Biochemist: Which surface of the target, a bacterial HIT domain-containing protein, does this minibinder cover?

Target sequence: MSDSIFTKIIKGEISAEKVYEDGLTIAFLTIQPVQPGHTLVVPKKQIDQLWDLPDEDYQALMATSKKVAKRIKDVLGVKRVGVKVIGDEVPHAHVHLIPFNSVAEFQQPPKAASSEELSGMAKKLAF

Starting binder: RKVTEYFDKEDIEKGIFRFADFDDYEIIIKFREKDGNLEVYIFIRPKKKFEPTLYEGTLKDNSAVIEAEDIKITITKDKNGNVTVIIESDD

A model of the two together, with the target as the first chain:
């Protein structure tokens, strides 16, 4: 089984702006945010589909998603933090947390953010 | 169409990445030094897709060519450690 992009990030082979990490999960900023603060929450176990995660990893993933979403809302002061699970291009289960104040903001296409923008956001959000 | 991006040695050490915006694709380029070799990571996202595909390469003799989709990426490193990335697309 070849390592996914997220496994490479977990191993430190590809850099990412970390927001949170514990024994079973990691959260980091996407390089193509839909909105500022768009964060990926990823189980360290590399399983393609969310629904195939062992219960322990699934529960840890959802617990981390909740912690990170609350952090995002509190720090950024946004109205909501939306959730997407898609996974059609990356064979490693992950949860998108997207800050937004309107449905139109949530529905924007992703767009690359600069290294500086992501670094600045991580300084605000990391815990 | 053709886009050129430049990275100096410090950019690579700091993990700076650059991106190029084409009509149908958004492309992100990252480098990492591993065991004396320069590794390159190319994220190509068709704009109709939500997530990118990763392409990887290692510079051999200070160069690499990565071809994916309609895109050709040519990478060269000079003697000072400066890297030039040329991204070409047929559109």
């Amino acid at each position: 089984m070849s390592d996914s992009i997220f496994t490479k990030i977990i191993k430190g082979e590809i850099s990412a702006e970390k927001v949170y990490e514990d024994g079973l999960t990691i959260a980091f900023l996407t390089i193509q945010p839909v909105q500022p603060g768009h964060t990926l929450v990823v189980p360290k176990k590399q399983i393609d589909q969310l629904w195939d995660l062992p219960d322990e990893d699934y529960q840890a993933l959802m617990a981390t998603s909740k912690k990170v979403a609350k952090r995002i809302k509190d720090v950024l002061g946004v109205k909501r933090v939306g959730v997407k699970v898609i996974g059609d291009e990356v064979p490693h289960a992950h949860v998108h947390l997207i800050p937004f104040n309107s449905v139109a903001e949530f529905q924007q296409p992703p767009k690359a953010a600069s290294s500086e923008e992501l670094s600045g956001m991580a300084k605000k959000l990391a815990f | 169409r053709k886009v050129t991006e430049y990275f100096d040695k410090e950019d690579i050490e700091k993990g700076i990445f650059r991106f190029a915006d084409f009509d149908d694709y958004e492309i992100i380029i990252k480098f990492r030094e591993k065991d004396g070799n320069l590794e390159v990571y190319i994220f190509i996202r068709p704009k109709k897709k939500f997530e990118p595909t990763l392409y990887e390469g290692t510079l051999k003799d200070n160069s690499a060519v990565i071809e994916a989709e309609d895109i050709k990426i040519t990478i060269t490193k000079d003697k000072n450690g400066n890297v030039t990335v040329i991204i070409e697309s047929d559109d």

Structural biologist: Mostly loops, including target Glu13 to Ser15, Ile31, Glu89 and Pro110 to Ser114, plus neighbouring helix and strand residues. All structures and binding changes here are computed, not measured.

Biochemist: Is binding enhanced by E26K, K49G, F50I and E51R together?

Structural biologist: No, predicted binding is greatly diminished, and the variant cannot be placed reliably. Originally, binder Lys49 pairs with target Glu89, and binder Glu51 hydrogen-bonds to target His94 and His96. Losing these may matter, but this step isolates nothing.

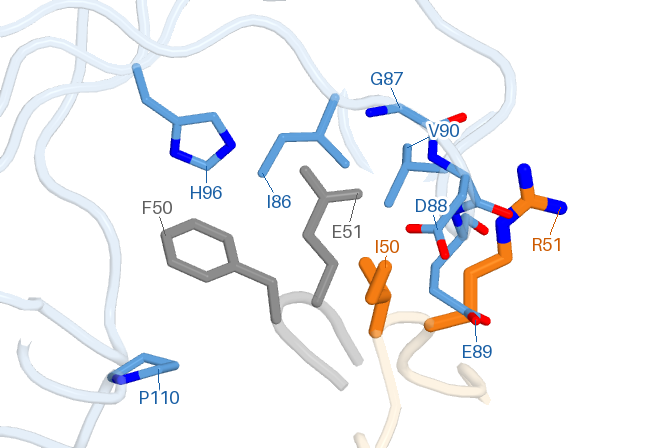
E51R and F50I on the earlier pose near target Ile86, Glu89 and His96, with old side chains gray, new ones orange and target residues blue. Throughout, dashed lines are the polar contacts of just the one model drawn; some don't hold up in repeat predictions, and the text doesn't count them.

Biochemist: Does F50D tend to improve or spoil binding?

Structural biologist: It tends to spoil it, in the model. Binder Phe50 reaches from a loop to target Val34, His38, Lys84, Ile86, His96 and Pro110. Aspartate keeps Ile86 and forms a salt bridge with Lys84, apparently poor compensation for the ring's packing.

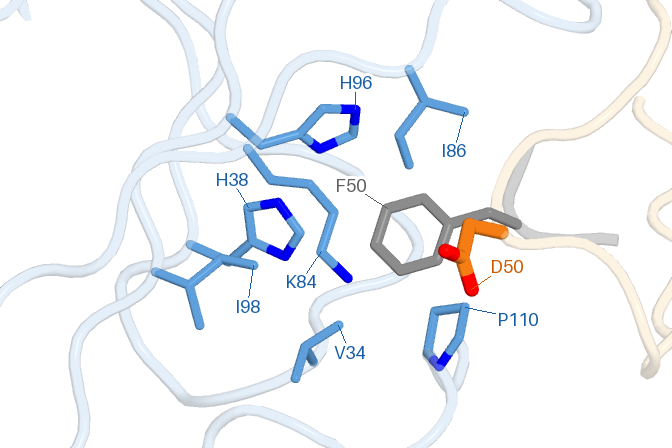
F50D among target Val34, His38, Lys84 and Ile86.

Biochemist: Quick check on F17W, F19S, I28Y and K49Y: gain, loss or wash?

Structural biologist: A large predicted loss, with no trustworthy complex. Binder Phe17, Phe19 and Ile28 normally cover the patch around target Ile31 and Ala112. Larger rings might crowd it, though the changes cannot be separated.

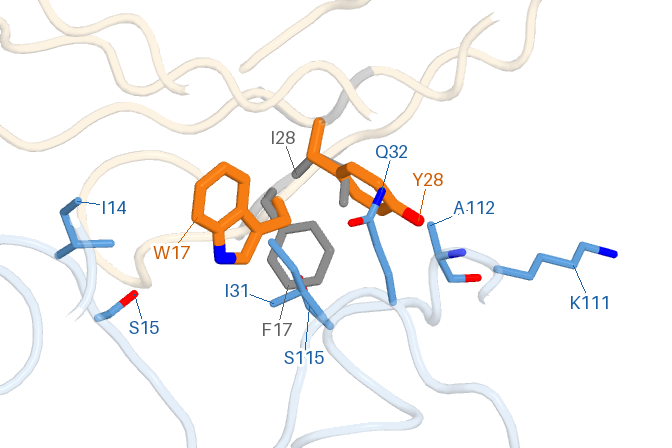
F17W and I28Y on the earlier pose near target Ile31 and Ala112.

Biochemist: Do E26F, K30N, R32V and E51R improve complementarity?

Structural biologist: No, modelled binding worsens sharply, and the binder's placement becomes uncertain. All the replaced residues make hydrogen bonds, including binder Lys30 to target Ser15, so lost polar pairing is a plausible cause.

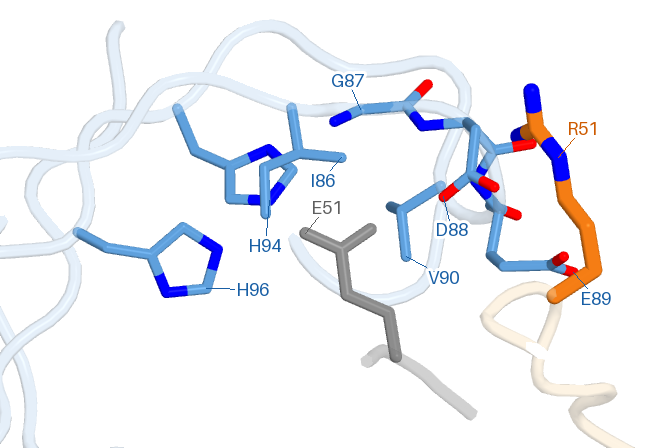
E51R on the earlier pose near target Glu89, His94 and His96.

Biochemist: Is the effect of F43V on affinity positive, negative or null?

Structural biologist: Strongly negative, as computed, leaving no dependable binding arrangement. Binder Phe43, on a strand, rests against target Ile5 and Ile31. Valine is also hydrophobic but probably too short to bridge them.

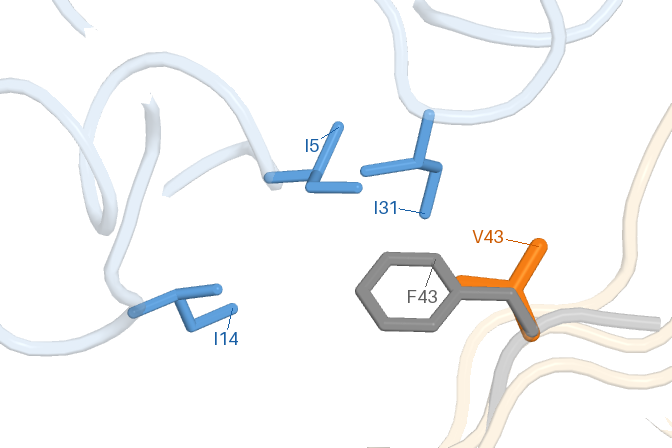
F43V on the earlier pose near target Ile5, Ile14 and Ile31.

Biochemist: Does F50K bind less well than the working design, still our starting sequence?

Structural biologist: Yes, far less well by prediction, with no reliable docking. A flexible, charged lysine presumably cannot replace the ring, and target Lys84 may repel it.

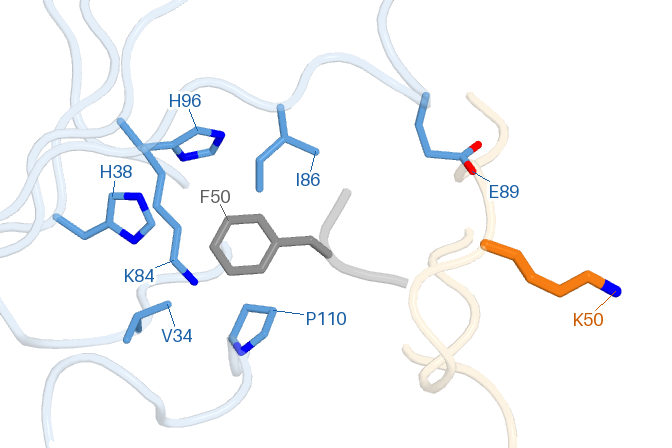
F50K on the earlier pose near target His38, Lys84 and His96.

Biochemist: Is binding enhanced by F17H?

Structural biologist: Yes, predicted binding is enhanced. This binder loop residue gives up packing against target Ser114 and Leu118, keeps Ile31, and adds hydrogen bonds to Ser115 and the Ala113 backbone. A polar ring seems to suit this edge. F17H enters the working design.

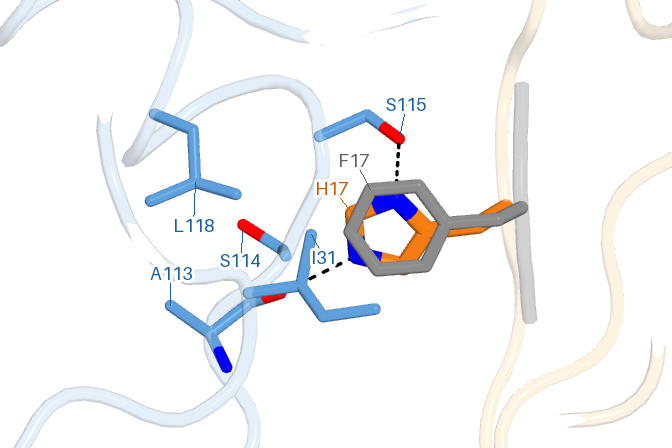
F17H beside target Ile31, Ala113 and Ser115.

Biochemist: Would F19I improve or spoil binding?

Structural biologist: Neither, the model suggests. This binder strand position keeps target Ala112 and trades Ser114 for Ala113, so another bulky hydrophobe apparently serves. The working design keeps Phe19.

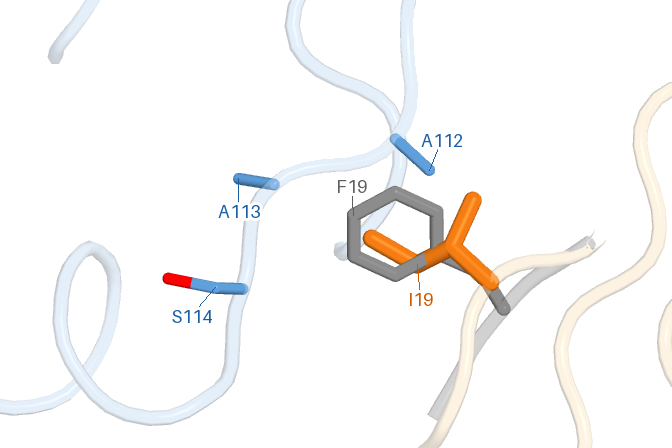
F19I beside target Ala112, Ala113 and Ser114.

Biochemist: And H17S: gain, loss or wash?

Structural biologist: A predicted loss. Serine retains the backbone hydrogen bond to target Ser115, but loses histidine's other hydrogen bonds and its packing against target Ile31. Polarity without reach seems insufficient.

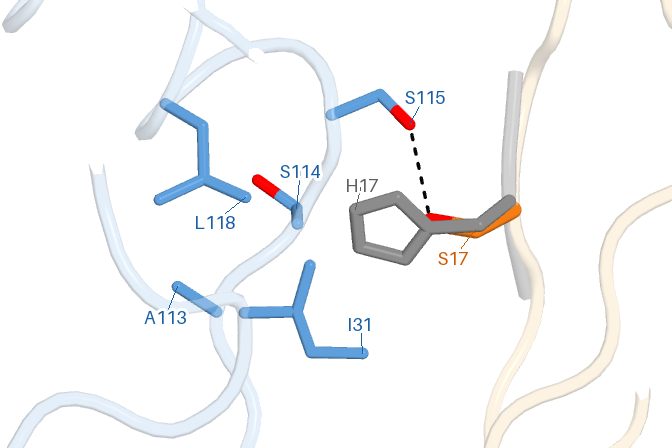
H17S beside target Ile31, Ala113 and Ser115.

Biochemist: Does R32N improve the fit?

Structural biologist: No, computed binding is essentially unchanged. On this binder strand, asparagine still hydrogen-bonds to the target Glu13 backbone, while arginine's extra bond to target Gly12 looks dispensable. Arg32 stays.

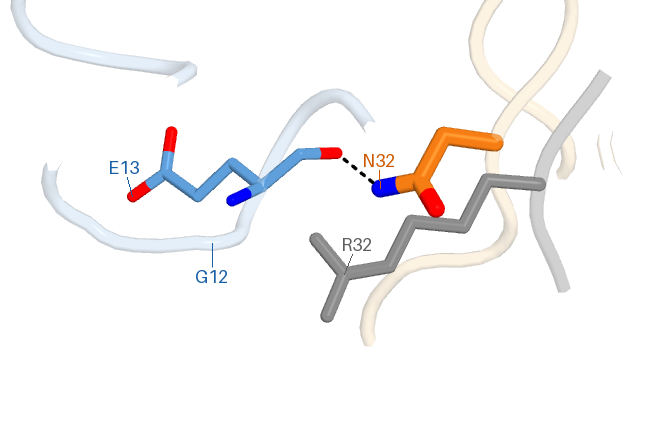
R32N beside target Gly12 and Glu13.

Biochemist: Is the combined effect of E26T, K30Q, F31P and T58V positive, negative or null?

Structural biologist: Positive, by prediction. Among these binder strand residues, Thr26 loses glutamate's hydrogen bonds to target Gln32 and Ala112, Gln30 still holds the target Ser15 backbone, and Pro31 and Val58 make no lasting contact. Binder Tyr41 and Phe43 gain packing against target Glu13 and Ile14, respectively, which may help. No single change can be credited, and all four join the working design.

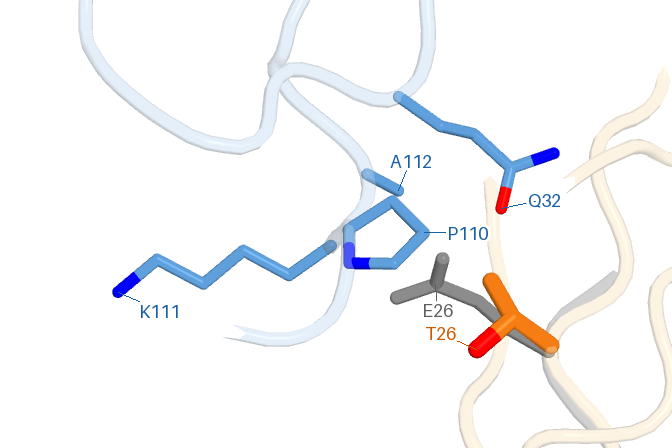
E26T near target Gln32, Lys111 and Ala112.

Biochemist: Does a variant with H17F, F19V, T26E and Q30M bind less well?

Structural biologist: Yes, much less well in the model. Binder Glu26 regains its hydrogen bonds, but those from binder positions 17, 30 and 32 to target Ser115, Ser15 and Glu13 vanish, possibly outweighing that recovery.

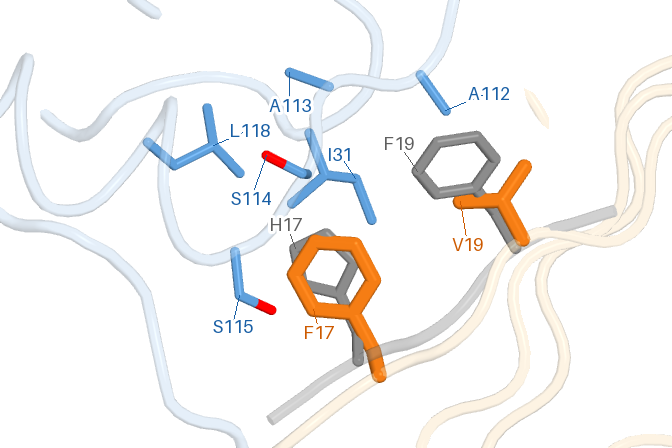
H17F and F19V near target Ile31, Ala112 and Ser115.

Biochemist: Does E5L enhance binding?

Structural biologist: Yes, it is predicted to. Neither residue at this binder strand position steadily touches the target. Binder Lys49 gains packing against target Glu89, but the contacts don't really explain the result. E5L is carried forward.

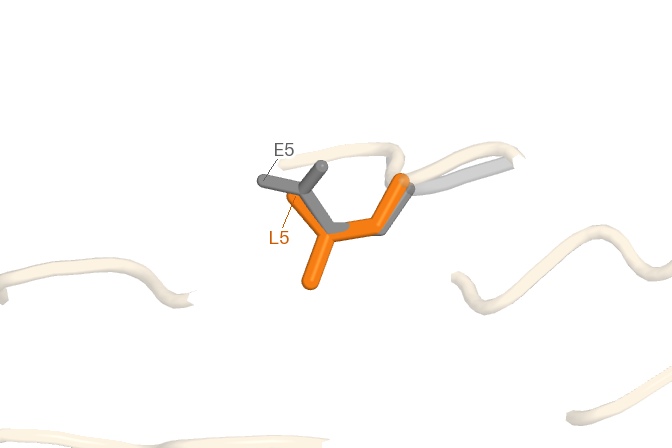
E5L, with no target residue close enough to draw.

Biochemist: Do F19V, I28V, Q30R and Y41F tend to improve or spoil binding?

Structural biologist: They spoil predicted binding badly. Binder Val19 loses target Ser114, binder Val28 loses target Gln32 and Ala112, and binder Phe41 loses target Glu13. The new arginine keeps only the hydrogen bond to target Ser15. Thinner packing across the sheet is a likely cause.

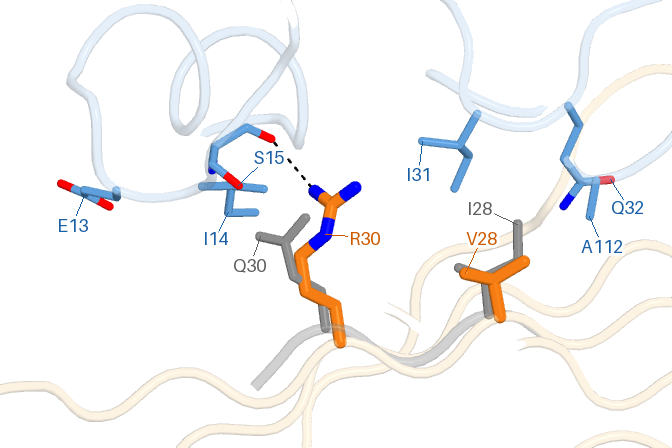
I28V and Q30R near target Ser15, Ile31 and Gln32.

Biochemist: Is Y41H a gain, loss or wash?

Structural biologist: A loss, as modelled. Binder Tyr41 extends from its strand over target Glu13 and Ile14. Histidine touches only Ile14, suggesting that tyrosine's length matters.

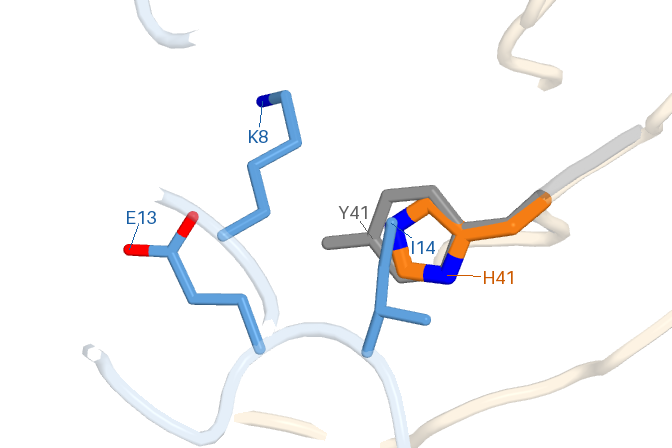
Y41H beside target Glu13 and Ile14.

Biochemist: Does E51K improve complementarity?

Structural biologist: No, expected binding worsens greatly. Binder Glu51, in a loop, hydrogen-bonds to target His94, His96 and the Glu89 backbone, whereas lysine merely grazes target Asp88. The histidines apparently favor a carboxylate despite the acidic residues nearby, consistent with both steps containing E51R.

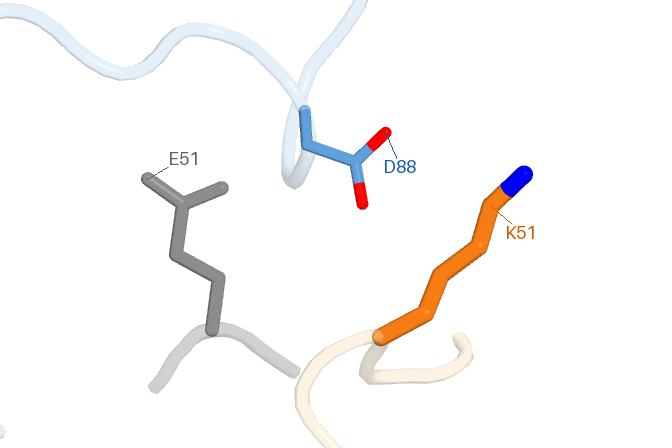
E51K near target Asp88, with the old binder laid onto the new pose.

Biochemist: Is the effect of Q30S positive, negative or null?

Structural biologist: Strongly negative in the prediction. Serine seems too short for the target Ser15 backbone that glutamine holds. Binder Tyr41 also loses target Glu13, and binder Phe43 and Leu54 lose target Ile14, suggesting wider loosening.

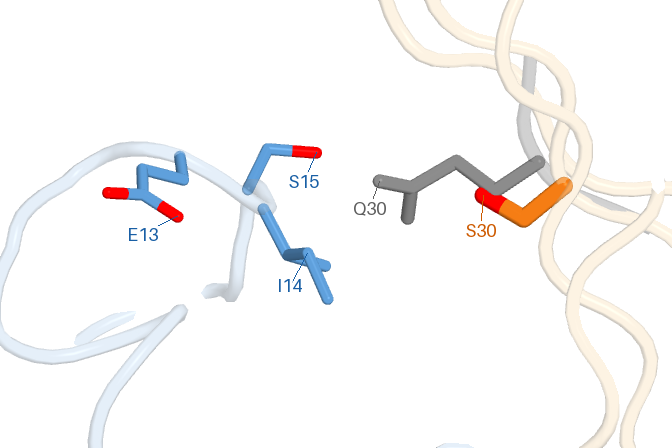
Q30S near target Glu13, Ile14 and Ser15.

Biochemist: With K14L, F19Q, E51D and L54F, does the variant bind less well than the working design?

Structural biologist: Yes, predicted binding is far weaker, and no credible complex emerges. Binder Asp51 may fall short of the target histidines, and binder Phe54 may crowd target Ile5, Lys8 and Ile14, where leucine fits. This step cannot apportion the blame.

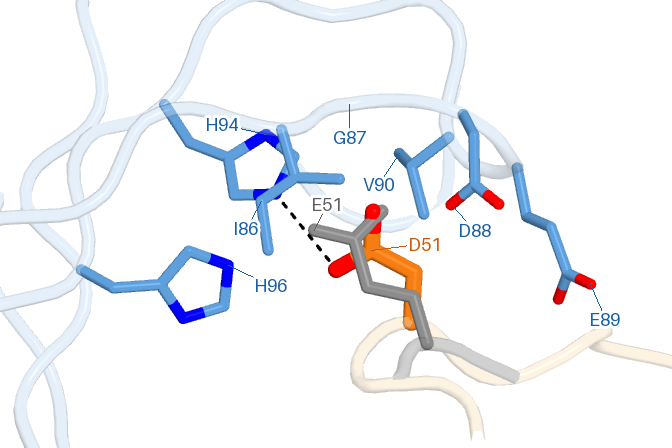
E51D near target Glu89, His94 and His96.

Biochemist: Which design comes out best overall?

Structural biologist: The one carrying E5L, F17H, E26T, K30Q, F31P and T58V, predicted to bind far better than the start: RKVTLYFDKEDIEKGIHRFADFDDYTIIIQPREKDGNLEVYIFIRPKKKFEPTLYEGVLKDNSAVIEAEDIKITITKDKNGNVTVIIESDD

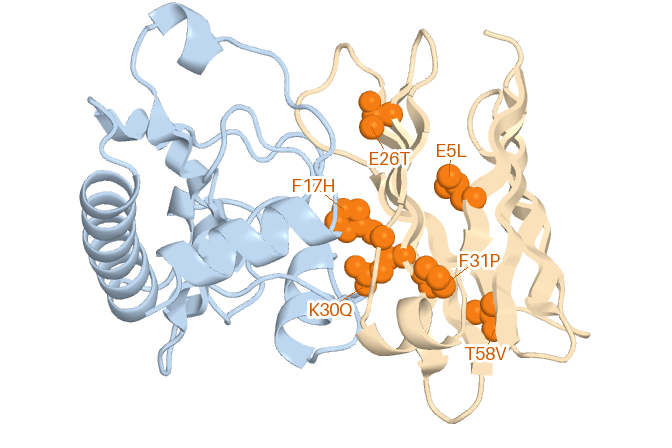
The final complex, with the target pale blue, the binder pale orange and side chains differing from the start as orange spheres.

Biochemist: So what does this target want from a binder?

Structural biologist: The predictions favor aromatic anchors: binder Phe50 in the pocket around target Val34, Ile86 and His96, and binder Phe43 against target Ile5, Ile14 and Ile31, with binder Tyr41 alongside. They also favor polar side chains with enough reach: binder Glu51 for target His94 and His96, binder His17 for target Ala113 and Ser115, and binder Gln30 for the target Ser15 backbone. Binder Leu5 helps for unclear reasons, while position 19 tolerates isoleucine and position 32 asparagine. On the binder, the predictions argue against charge at 50, a positive side chain at 51, and markedly shorter side chains at 17, 30, 41 or 43.